The starting design was a 67-residue helical minibinder set against a response regulator receiver protein from Sediminispirochaeta.

Target sequence: MINSVMIVKTIICDDDPMVLALLKAYLSPLKMLDIQTVDSAPKALEIIKHEKIHLLILDIVMPTMDGITLLREAKKIDPLTHVVMMTSDATLGRVIDSLGSGALDFVMKPFQDEHDIVEIVEGSVARWERWNKVLKETARKTYEAGDHA

Starting design: KKSLKEVVKEVLISLAKFQAVLDGSLPLFGEDTEDGLYAIEIAIRNSPPNKGWVDEIAEEIEEEEEQ

Predicted complex (target, then binder):
């Protein structure tokens, strides 16, 4: 069976270049991902304003704009964007704020291995593939029904 | 009759509204549900990246029908 795989445009946002390099390496086997790394929240927002971004993986604690603020701004721009939060310092308040602002999931740093982040990202990809199929099928059927109205 | 692209955009807007309800982000768009859902529609309609993606989806649907 030939798979027509949707490309999942992905931003990884963290001010630590070692984290950016590690995640890019962990996720590189996932060939449907088109990964961009950025080292600041303002840079991530500029991209999201001008490109369709399906997945944003971001650090909660960053110098100029914290990740929860970035989450909220990204969701305001495009409610469909999946946002995965990374944190080395999860507090109950930060977890509640993240989930209450539309985060898809969160993961603790340091990572034990690639498995935990890869599974979360694979879940995002699978959901986008399902929703893309629903979008196309629903649009086609709705359009065809309009032809008969 | 609505164009295929307009139909795709309408479905995309519905999915965005559903996503915002599902993930709890709807309050970011307004203090009440009706205003929030409308703000999501406006955000998607004014989004150049989503307009490009709507075009891609519509083209894919048309290509599949040619088979």
């Amino acid at each position: 069976m030939i798979n027509s795989v949707m490309i999942v445009k992905t931003i990884i946002c963290d001010d630590d270049p070692m984290v950016l390099a590690l995640l890019k390496a962990y996720l590189s086997p996932l060939k449907m991902l088109d990964i961009q790394t950025v080292d600041s929240a303002p840079k991530a927002l500029e991209i999201i304003k001008h490109e369709k971004i399906h997945l944003l993986i971001l650090d909660i604690v960053m110098p100029t704009m914290d990740g929860i603020t970035l989450l909220r701004e990204a969701k305001k721009i495009d409610p469909l964007t999946h946002v995965v939060m990374m944190t080395s310092d999860a507090t109950l308040g930060r977890v509640i704020d993240s989930l209450g602002s539309g985060a898809l999931d969160f993961v603790m740093k340091p990572f034990q291995d690639e498995h935990d982040i890869v599974e979360i990202v694979e879940g995002s990809v699978a959901r986008w593939e399902r929703w893309n199929k629903v979008l196309k099928e629903t649009a086609r059927k709705t359009y065809e029904a309009g032809d008969h109205a | 009759k609505k164009s295929l692209k307009e139909v795709v955009k309408e479905v995309l807007i519905s999915l965005a509204k559903f996503q915002a309800v599902l993930d709890g982000s709807l309050p970011l768009f307004g203090e009440d549900t009706e205003d929030g859902l409308y703000a999501i529609e406006i955000a998607i309609r004014n989004s150049p990246p989503n307009k490009g993606w709507v075009d891609e989806i519509a083209e894919e649907i048309e290509e599949e029908e040619e088979q």

Binder helix 1 lay along the target helix running from W131 to Y143, and also reached target P79 and L80. Helix 2 covered target K75 and K76, while helix 3 touched P79. Helix 4 stretched from the target loop around K52 to K136, where its glutamates formed salt bridges.

All structures and effects here were computed, with each verdict coming from a model of the complex and none from an experiment. Every candidate was built on the best design so far, called the reference, and compared with it. Mutations always refer to the binder.

The first candidate carried S25→L, I57→M and E60→D. S25 had grazed target K75, I57 had rested on target L135 and K136, and E60 had paired with K136. The predicted effect was strongly negative. L25 packed on K75, M57 added target N132 and D60 kept the salt bridge, but helix 1 lost contacts with target P79, L80 and W131. Local additions may have come at the expense of the wider fit.

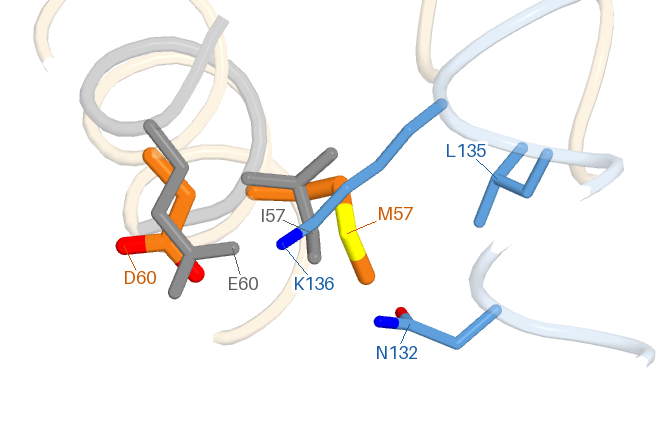
I57→M and E60→D beside target N132, L135 and K136, with old side chains gray, new ones orange and target residues blue. Only one of the repeated predictions is pictured each time, with dashes for its possible hydrogen bonds; only those that persist from model to model count as bonds in the text.

Next came L15→M, P49→V and N50→F. L15 had sat on target W131 and L135, P49 had lain along target K49 to K52, and N50 had hydrogen-bonded to target K52 and D78. This set was predicted to strengthen binding and became the reference. M15 kept the same partners, V49 retained all but K49, and F50 packed on D78. Flexible methionine or the added nonpolar surface on helix 4 may have improved the fit, though their contributions could not be separated.

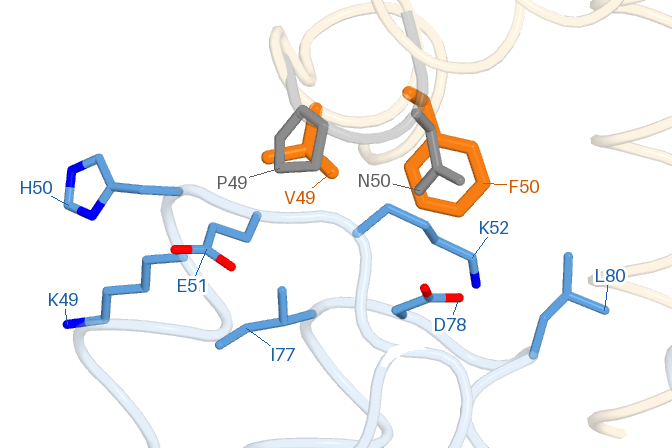
P49→V and N50→F near target K49 to K52, D78 and L80.

K1→H, S3→T and E56→Q followed. K1 had touched target Y143 and formed a salt bridge with target D147, S3 had brushed Y143, and E56 had no lasting partner. The combination was predicted to be neutral. H1 lost its contacts while the other two stayed peripheral, suggesting that the terminal salt bridge mattered little.

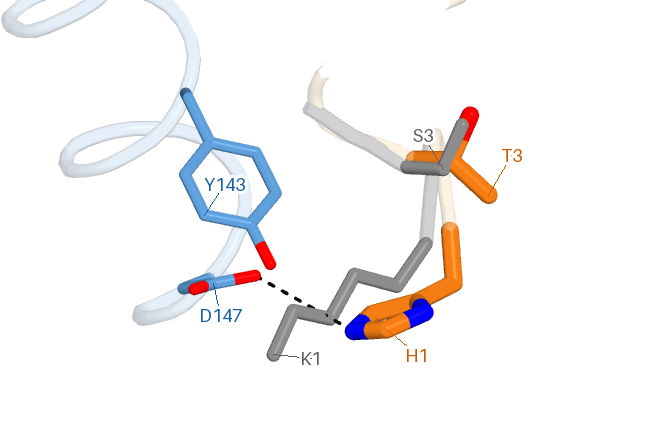
K1→H and S3→T near target Y143 and D147.

E60→G, E64→R and E65→Q changed the glutamates that had paired with target K136 and R140. A large predicted loss resulted. G60 and R64 made no stable contact, and Q65 only skimmed the target. Removing negative charge opposite a basic patch was the likely cause, perhaps compounded by glycine loosening the helix.

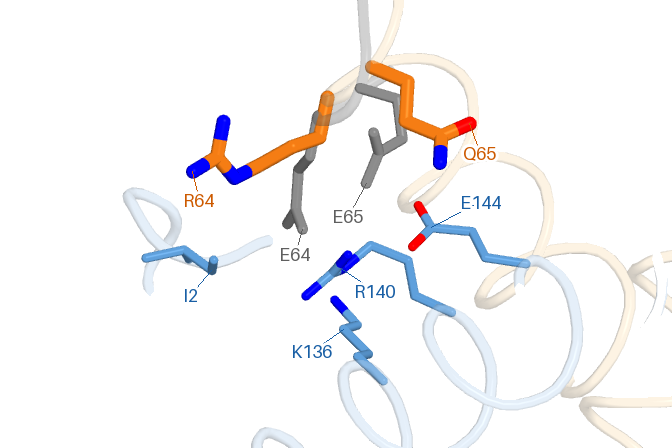
E64→R and E65→Q near target K136, R140 and E144.

Another candidate combined K2→E, S3→G and A16→T. K2 and S3 had just reached target Y143, whereas A16 had nestled against target P79 and L80. Binding was predicted to weaken sharply. T16 kept both partners, but binder I40 lost P79 and binder K1 lost its salt bridge. Branched threonine may have crowded a spot suited to alanine.

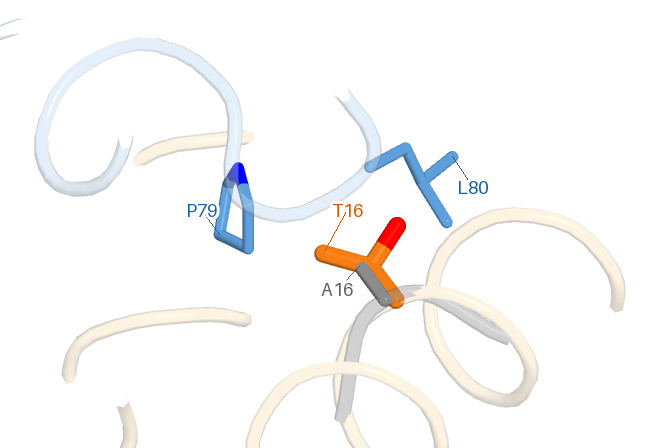
A16→T against target P79 and L80.

S3→W, M15→Y and W53→F were tried together. S3 had been marginal, M15 had contacted target W131 and L135, and W53 had touched target K52, L80 and W128. They were predicted to be highly deleterious. All the new rings found partners, with F53 moving toward target M6, W131 and L135, but the binder shifted and its A16 left P79 and L80. The new contacts apparently did not compensate for the displacement.

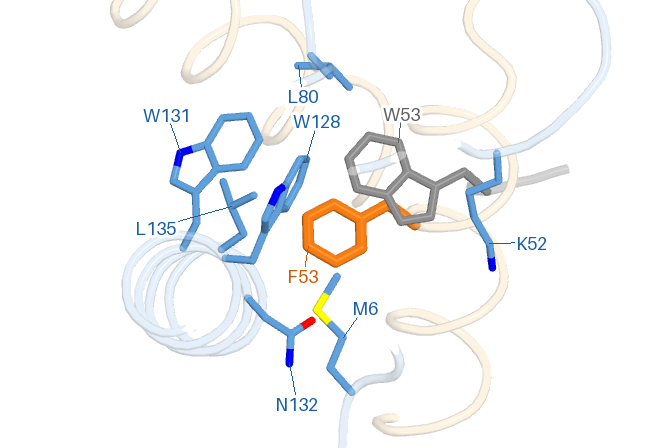
W53→F among target M6, K52, L80, W128, W131, N132 and L135.

V7→P, V8→Q and Q19→E all fell in helix 1. V7 had packed on target A139, T142 and Y143, with V8 at the margin, while Q19 had touched target L80 and W131 and hydrogen-bonded to target R127. The predicted effect was heavily negative. Q8 bonded to the A139 backbone and E19 paired with R127, yet P7 lost its contacts and the binder moved. Proline, lacking a backbone amide hydrogen, may have disrupted the helix.

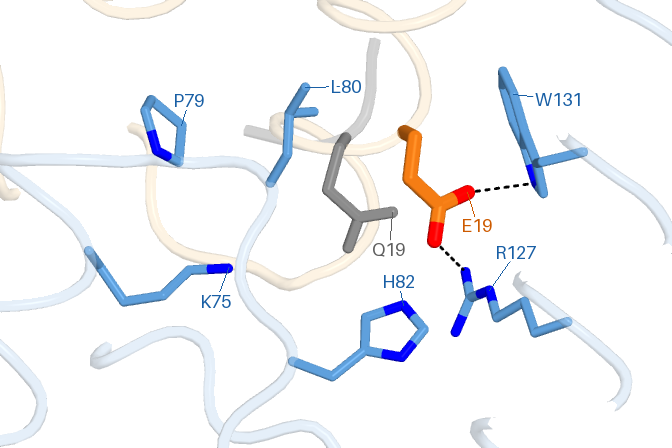
Q19→E near target L80, R127 and W131.

The following candidate introduced V49→L, F50→K and E60→D. V49 had rested on target H50 to K52, F50 on target D78, and E60 had bridged to target K136. It was predicted to weaken binding considerably. L49 lost H50, K50 formed no salt bridge with D78, and D60 scarcely reached K136. Both candidates with the shorter aspartate at 60 had now fared badly, hinting that reach mattered as well as charge.

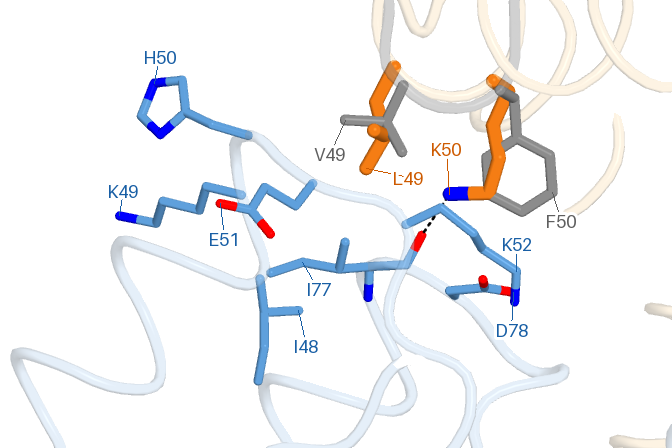
V49→L and F50→K near target H50, E51, K52 and D78.

L4→Y, I40→Y and E65→G replaced residues that had contacted target Y143, P79 and R140, respectively. The result was a large predicted loss. Both tyrosines kept the old partners, but G65 gave up its salt bridge, and binder A16 and F29 lost P79. The bulky Y40 may have pushed these neighbours away.

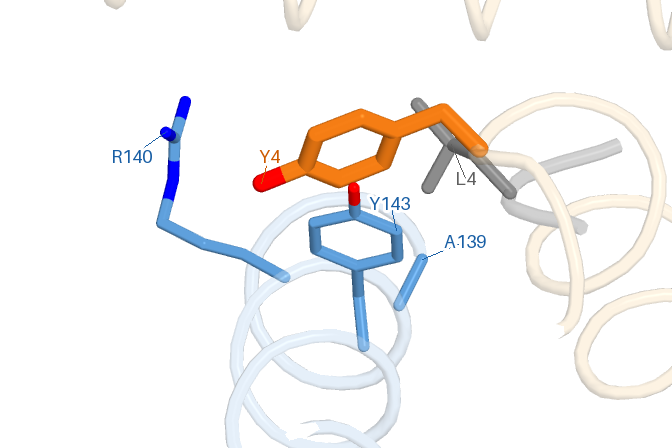
L4→Y beside target A139, R140 and Y143.

Then came L22→E, P27→K and W53→Y. L22 had grazed target R127, P27 had no regular partner, and W53 had touched target K52, L80 and W128. The set was predicted to be beneficial and became the new reference. E22 made no lasting contact, K27 hydrogen-bonded to the backbone of target G100, and Y53 kept only K52. Binder F50 gained L80 and binder F29 gained target K75. The new hydrogen bond or the adjusted packing could explain the improvement.

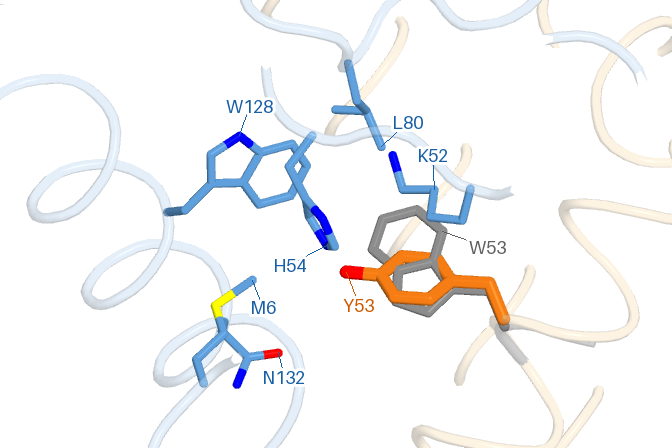
W53→Y near target K52, L80 and W128.

I13→V, F18→Y and E65→D were conservative mutations. I13 had been clear of the target, F18 had leaned on target W131, and E65 had paired with target R140. Predicted binding was essentially unchanged. Y18 and D65 preserved those interactions, so an added hydroxyl and a shorter acid seemed acceptable at these sites.

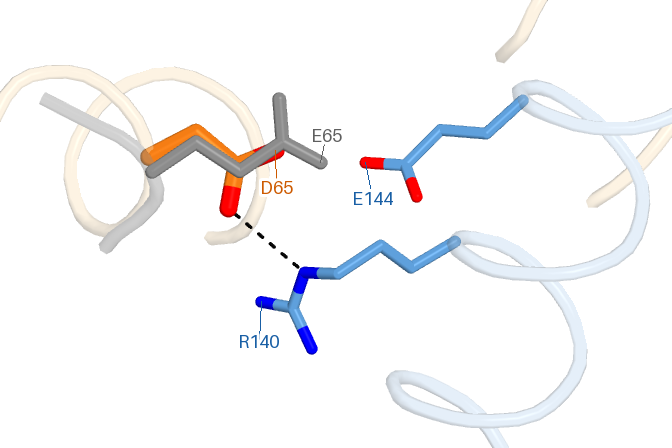
E65→D near target R140 and E144.

L4→Q, D23→K and I40→L came next. L4 had touched target Y143 and I40 target P79, while D23 had paired with target K75 and made a backbone hydrogen bond to target G102. The predicted effect was negative. Q4 added a bond to the target A139 backbone, but L40 lost P79, and K23 lost its predecessor's interactions and sat near target R127. Reversing a charge between basic residues probably contributed.

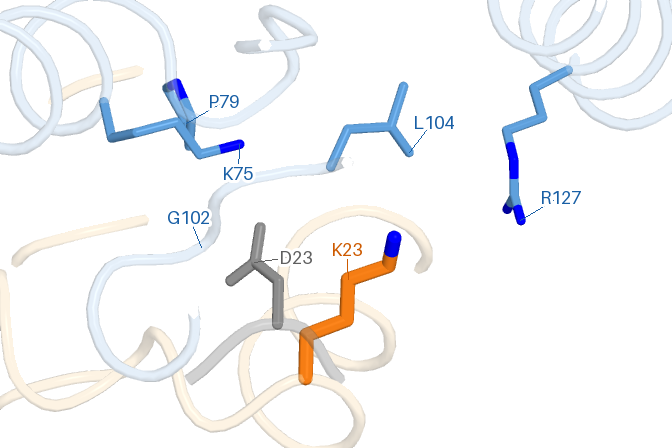
D23→K near target K75, G102 and R127.

Another candidate joined K1→H with E10→D and Y38→E. Only K1 had engaged the target, at Y143 and D147. These mutations were predicted to be neutral. H1 merely brushed target G146 and D147, and the other two stayed off the interface, which probably explained the tolerance.

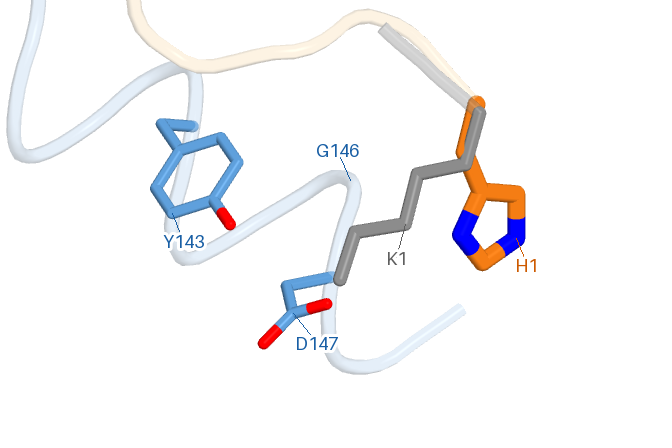
K1→H near target Y143, G146 and D147.

K1→H was also combined with F18→Y and A43→L. K1 had paired with target D147, F18 had touched target W131, and A43 had no consistent contact. There was no appreciable predicted gain or loss. H1 dropped the salt bridge, Y18 kept W131, and L43 reached target P79. An extra nonpolar contact was evidently no guarantee of improvement.

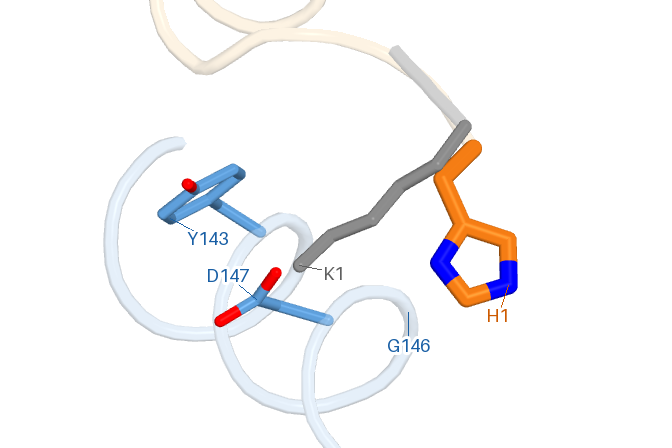
K1→H shown with target Y143, G146 and D147.

L4→F, M15→I and I40→H altered residues that had packed on target Y143, on W131 and L135, and on P79, in that order. Binding was predicted to weaken greatly. Each replacement kept its partners, but binder A16 lost P79 and binder D23 lost its bond to target G102. The differently shaped side chains may have changed how the helices seated.

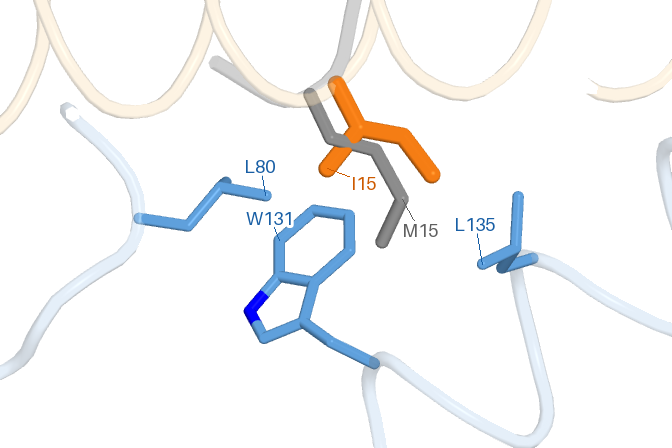
M15→I near target L80, W131 and L135.

M15→Y, F29→Y and F50→W each added bulk. M15 had contacted target W131 and L135, F29 target K75, K76 and P79, and F50 target D78 and L80. The candidate was predicted to be strongly deleterious. Y29 and W50 made new hydrogen bonds to the target backbone, but Y15 traded L135 for L80, binder F18 lost W131, and binder Q19 lost its bond to target R127. Tyrosine at 15 had now accompanied two large predicted losses, suggesting that it fitted poorly.

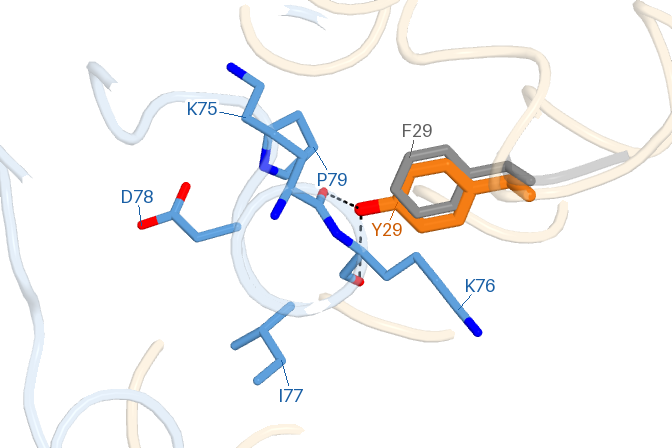
F29→Y beside target K75 to P79.

L4→R, M15→A and Y53→E were then tested. L4 had rested on target Y143, M15 on target W131 and L135, and Y53 on target K52. The outcome was a predicted loss. R4 and E53 kept their partners, although E53 formed no salt bridge. A15 no longer reached L135, and binder F18 and Q19 lost their packing on W131. Alanine probably left this hydrophobic site underfilled.

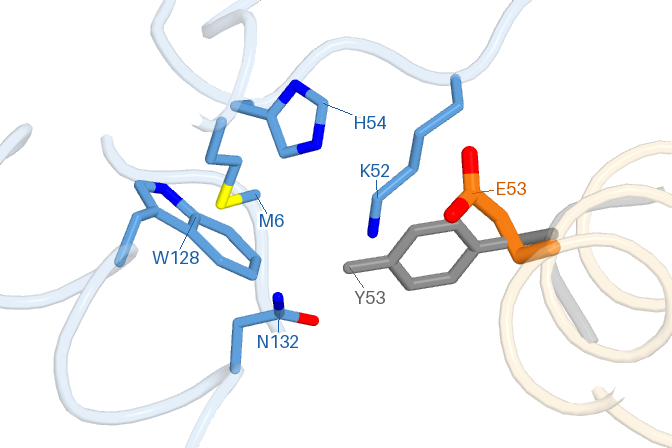
Y53→E near target K52, W128 and N132.

K1→H, K5→S and F18→Y made up another candidate. K1 had contacted target Y143 and D147, K5 had no stable partner, and F18 had lain on target W131. The predicted effect was negligible. H1 and S5 stayed clear of the target and Y18 held W131, again suggesting that the terminal lysine was dispensable.

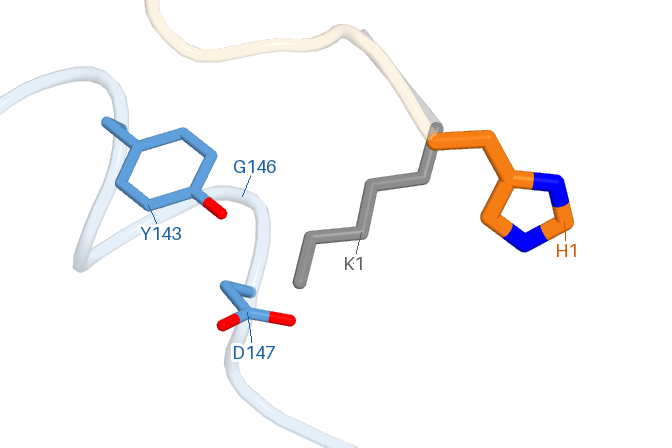
K1→H alongside target Y143, G146 and D147.

S3→T, G36→A and Y38→E involved one residue that had grazed target Y143 and two in helix 3 without lasting contacts. They were predicted to be neutral. T3 remained marginal, and A36 and E38 found no partners, presumably leaving the main interface much as it was.

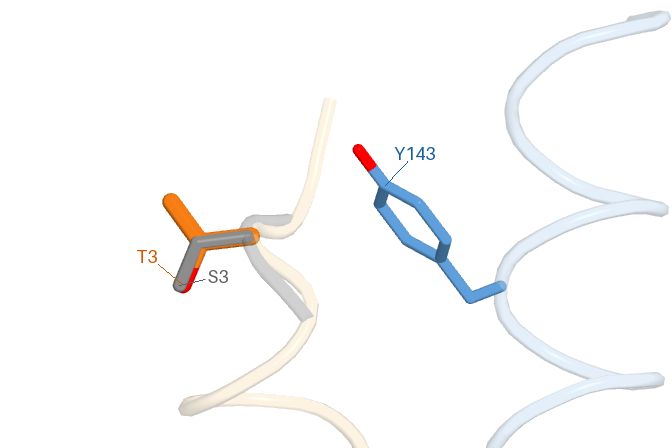
S3→T near target Y143.

The best design was therefore the reference carrying L15→M, P49→V and N50→F, followed by L22→E, P27→K and W53→Y. It showed a large predicted gain over the start, with a confidently modelled interface.

Final design: KKSLKEVVKEVLISMAKFQAVEDGSLKLFGEDTEDGLYAIEIAIRNSPVFKGYVDEIAEEIEEEEEQ

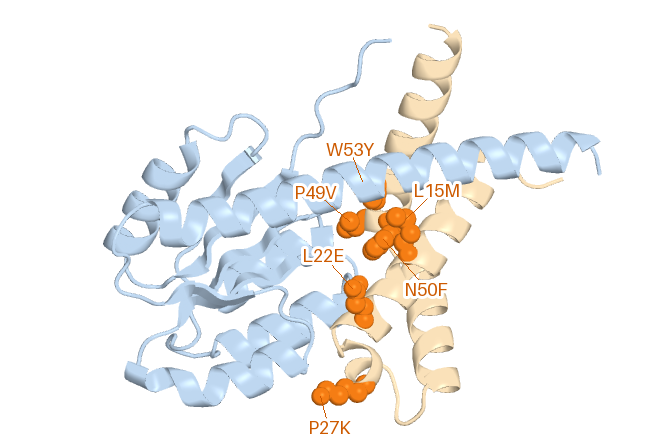
The whole final complex, with the target pale blue, the binder pale orange and side chains that differ from the start as orange spheres.

Because mutations always came in groups, preferences at single positions remained inferences. The predictions favored an intact helix 1 with aliphatic side chains along target L135 to Y143: leucine at binder position 4, valine at 7 and 11, and methionine at 15 against target W131 and L135. Phenylalanine or tyrosine at 18 also suited W131. Around target P79 and L80, they favored binder A16, Q19, F29, I40 and F50, with binder V49 and Y53 beside target K52.

The basic patches of the target appeared to want acids: binder D23 opposite K75, E60 and E64 opposite K136, and either acid at 65 opposite R140. Binder K27 supplied a hydrogen bond to the target G100 backbone. Positions 1, 5, 10, 13, 36, 38, 43 and 56 tolerated the changes tried.

The predictions argued against removing or reversing those negative charges, shortening E60, and putting proline within helix 1. They also disfavored a ring, a β-branched residue or alanine at 15, and every replacement tried at 4 and 40. New contacts seldom brought a predicted gain when the existing packing on target P79 or W131 was disturbed.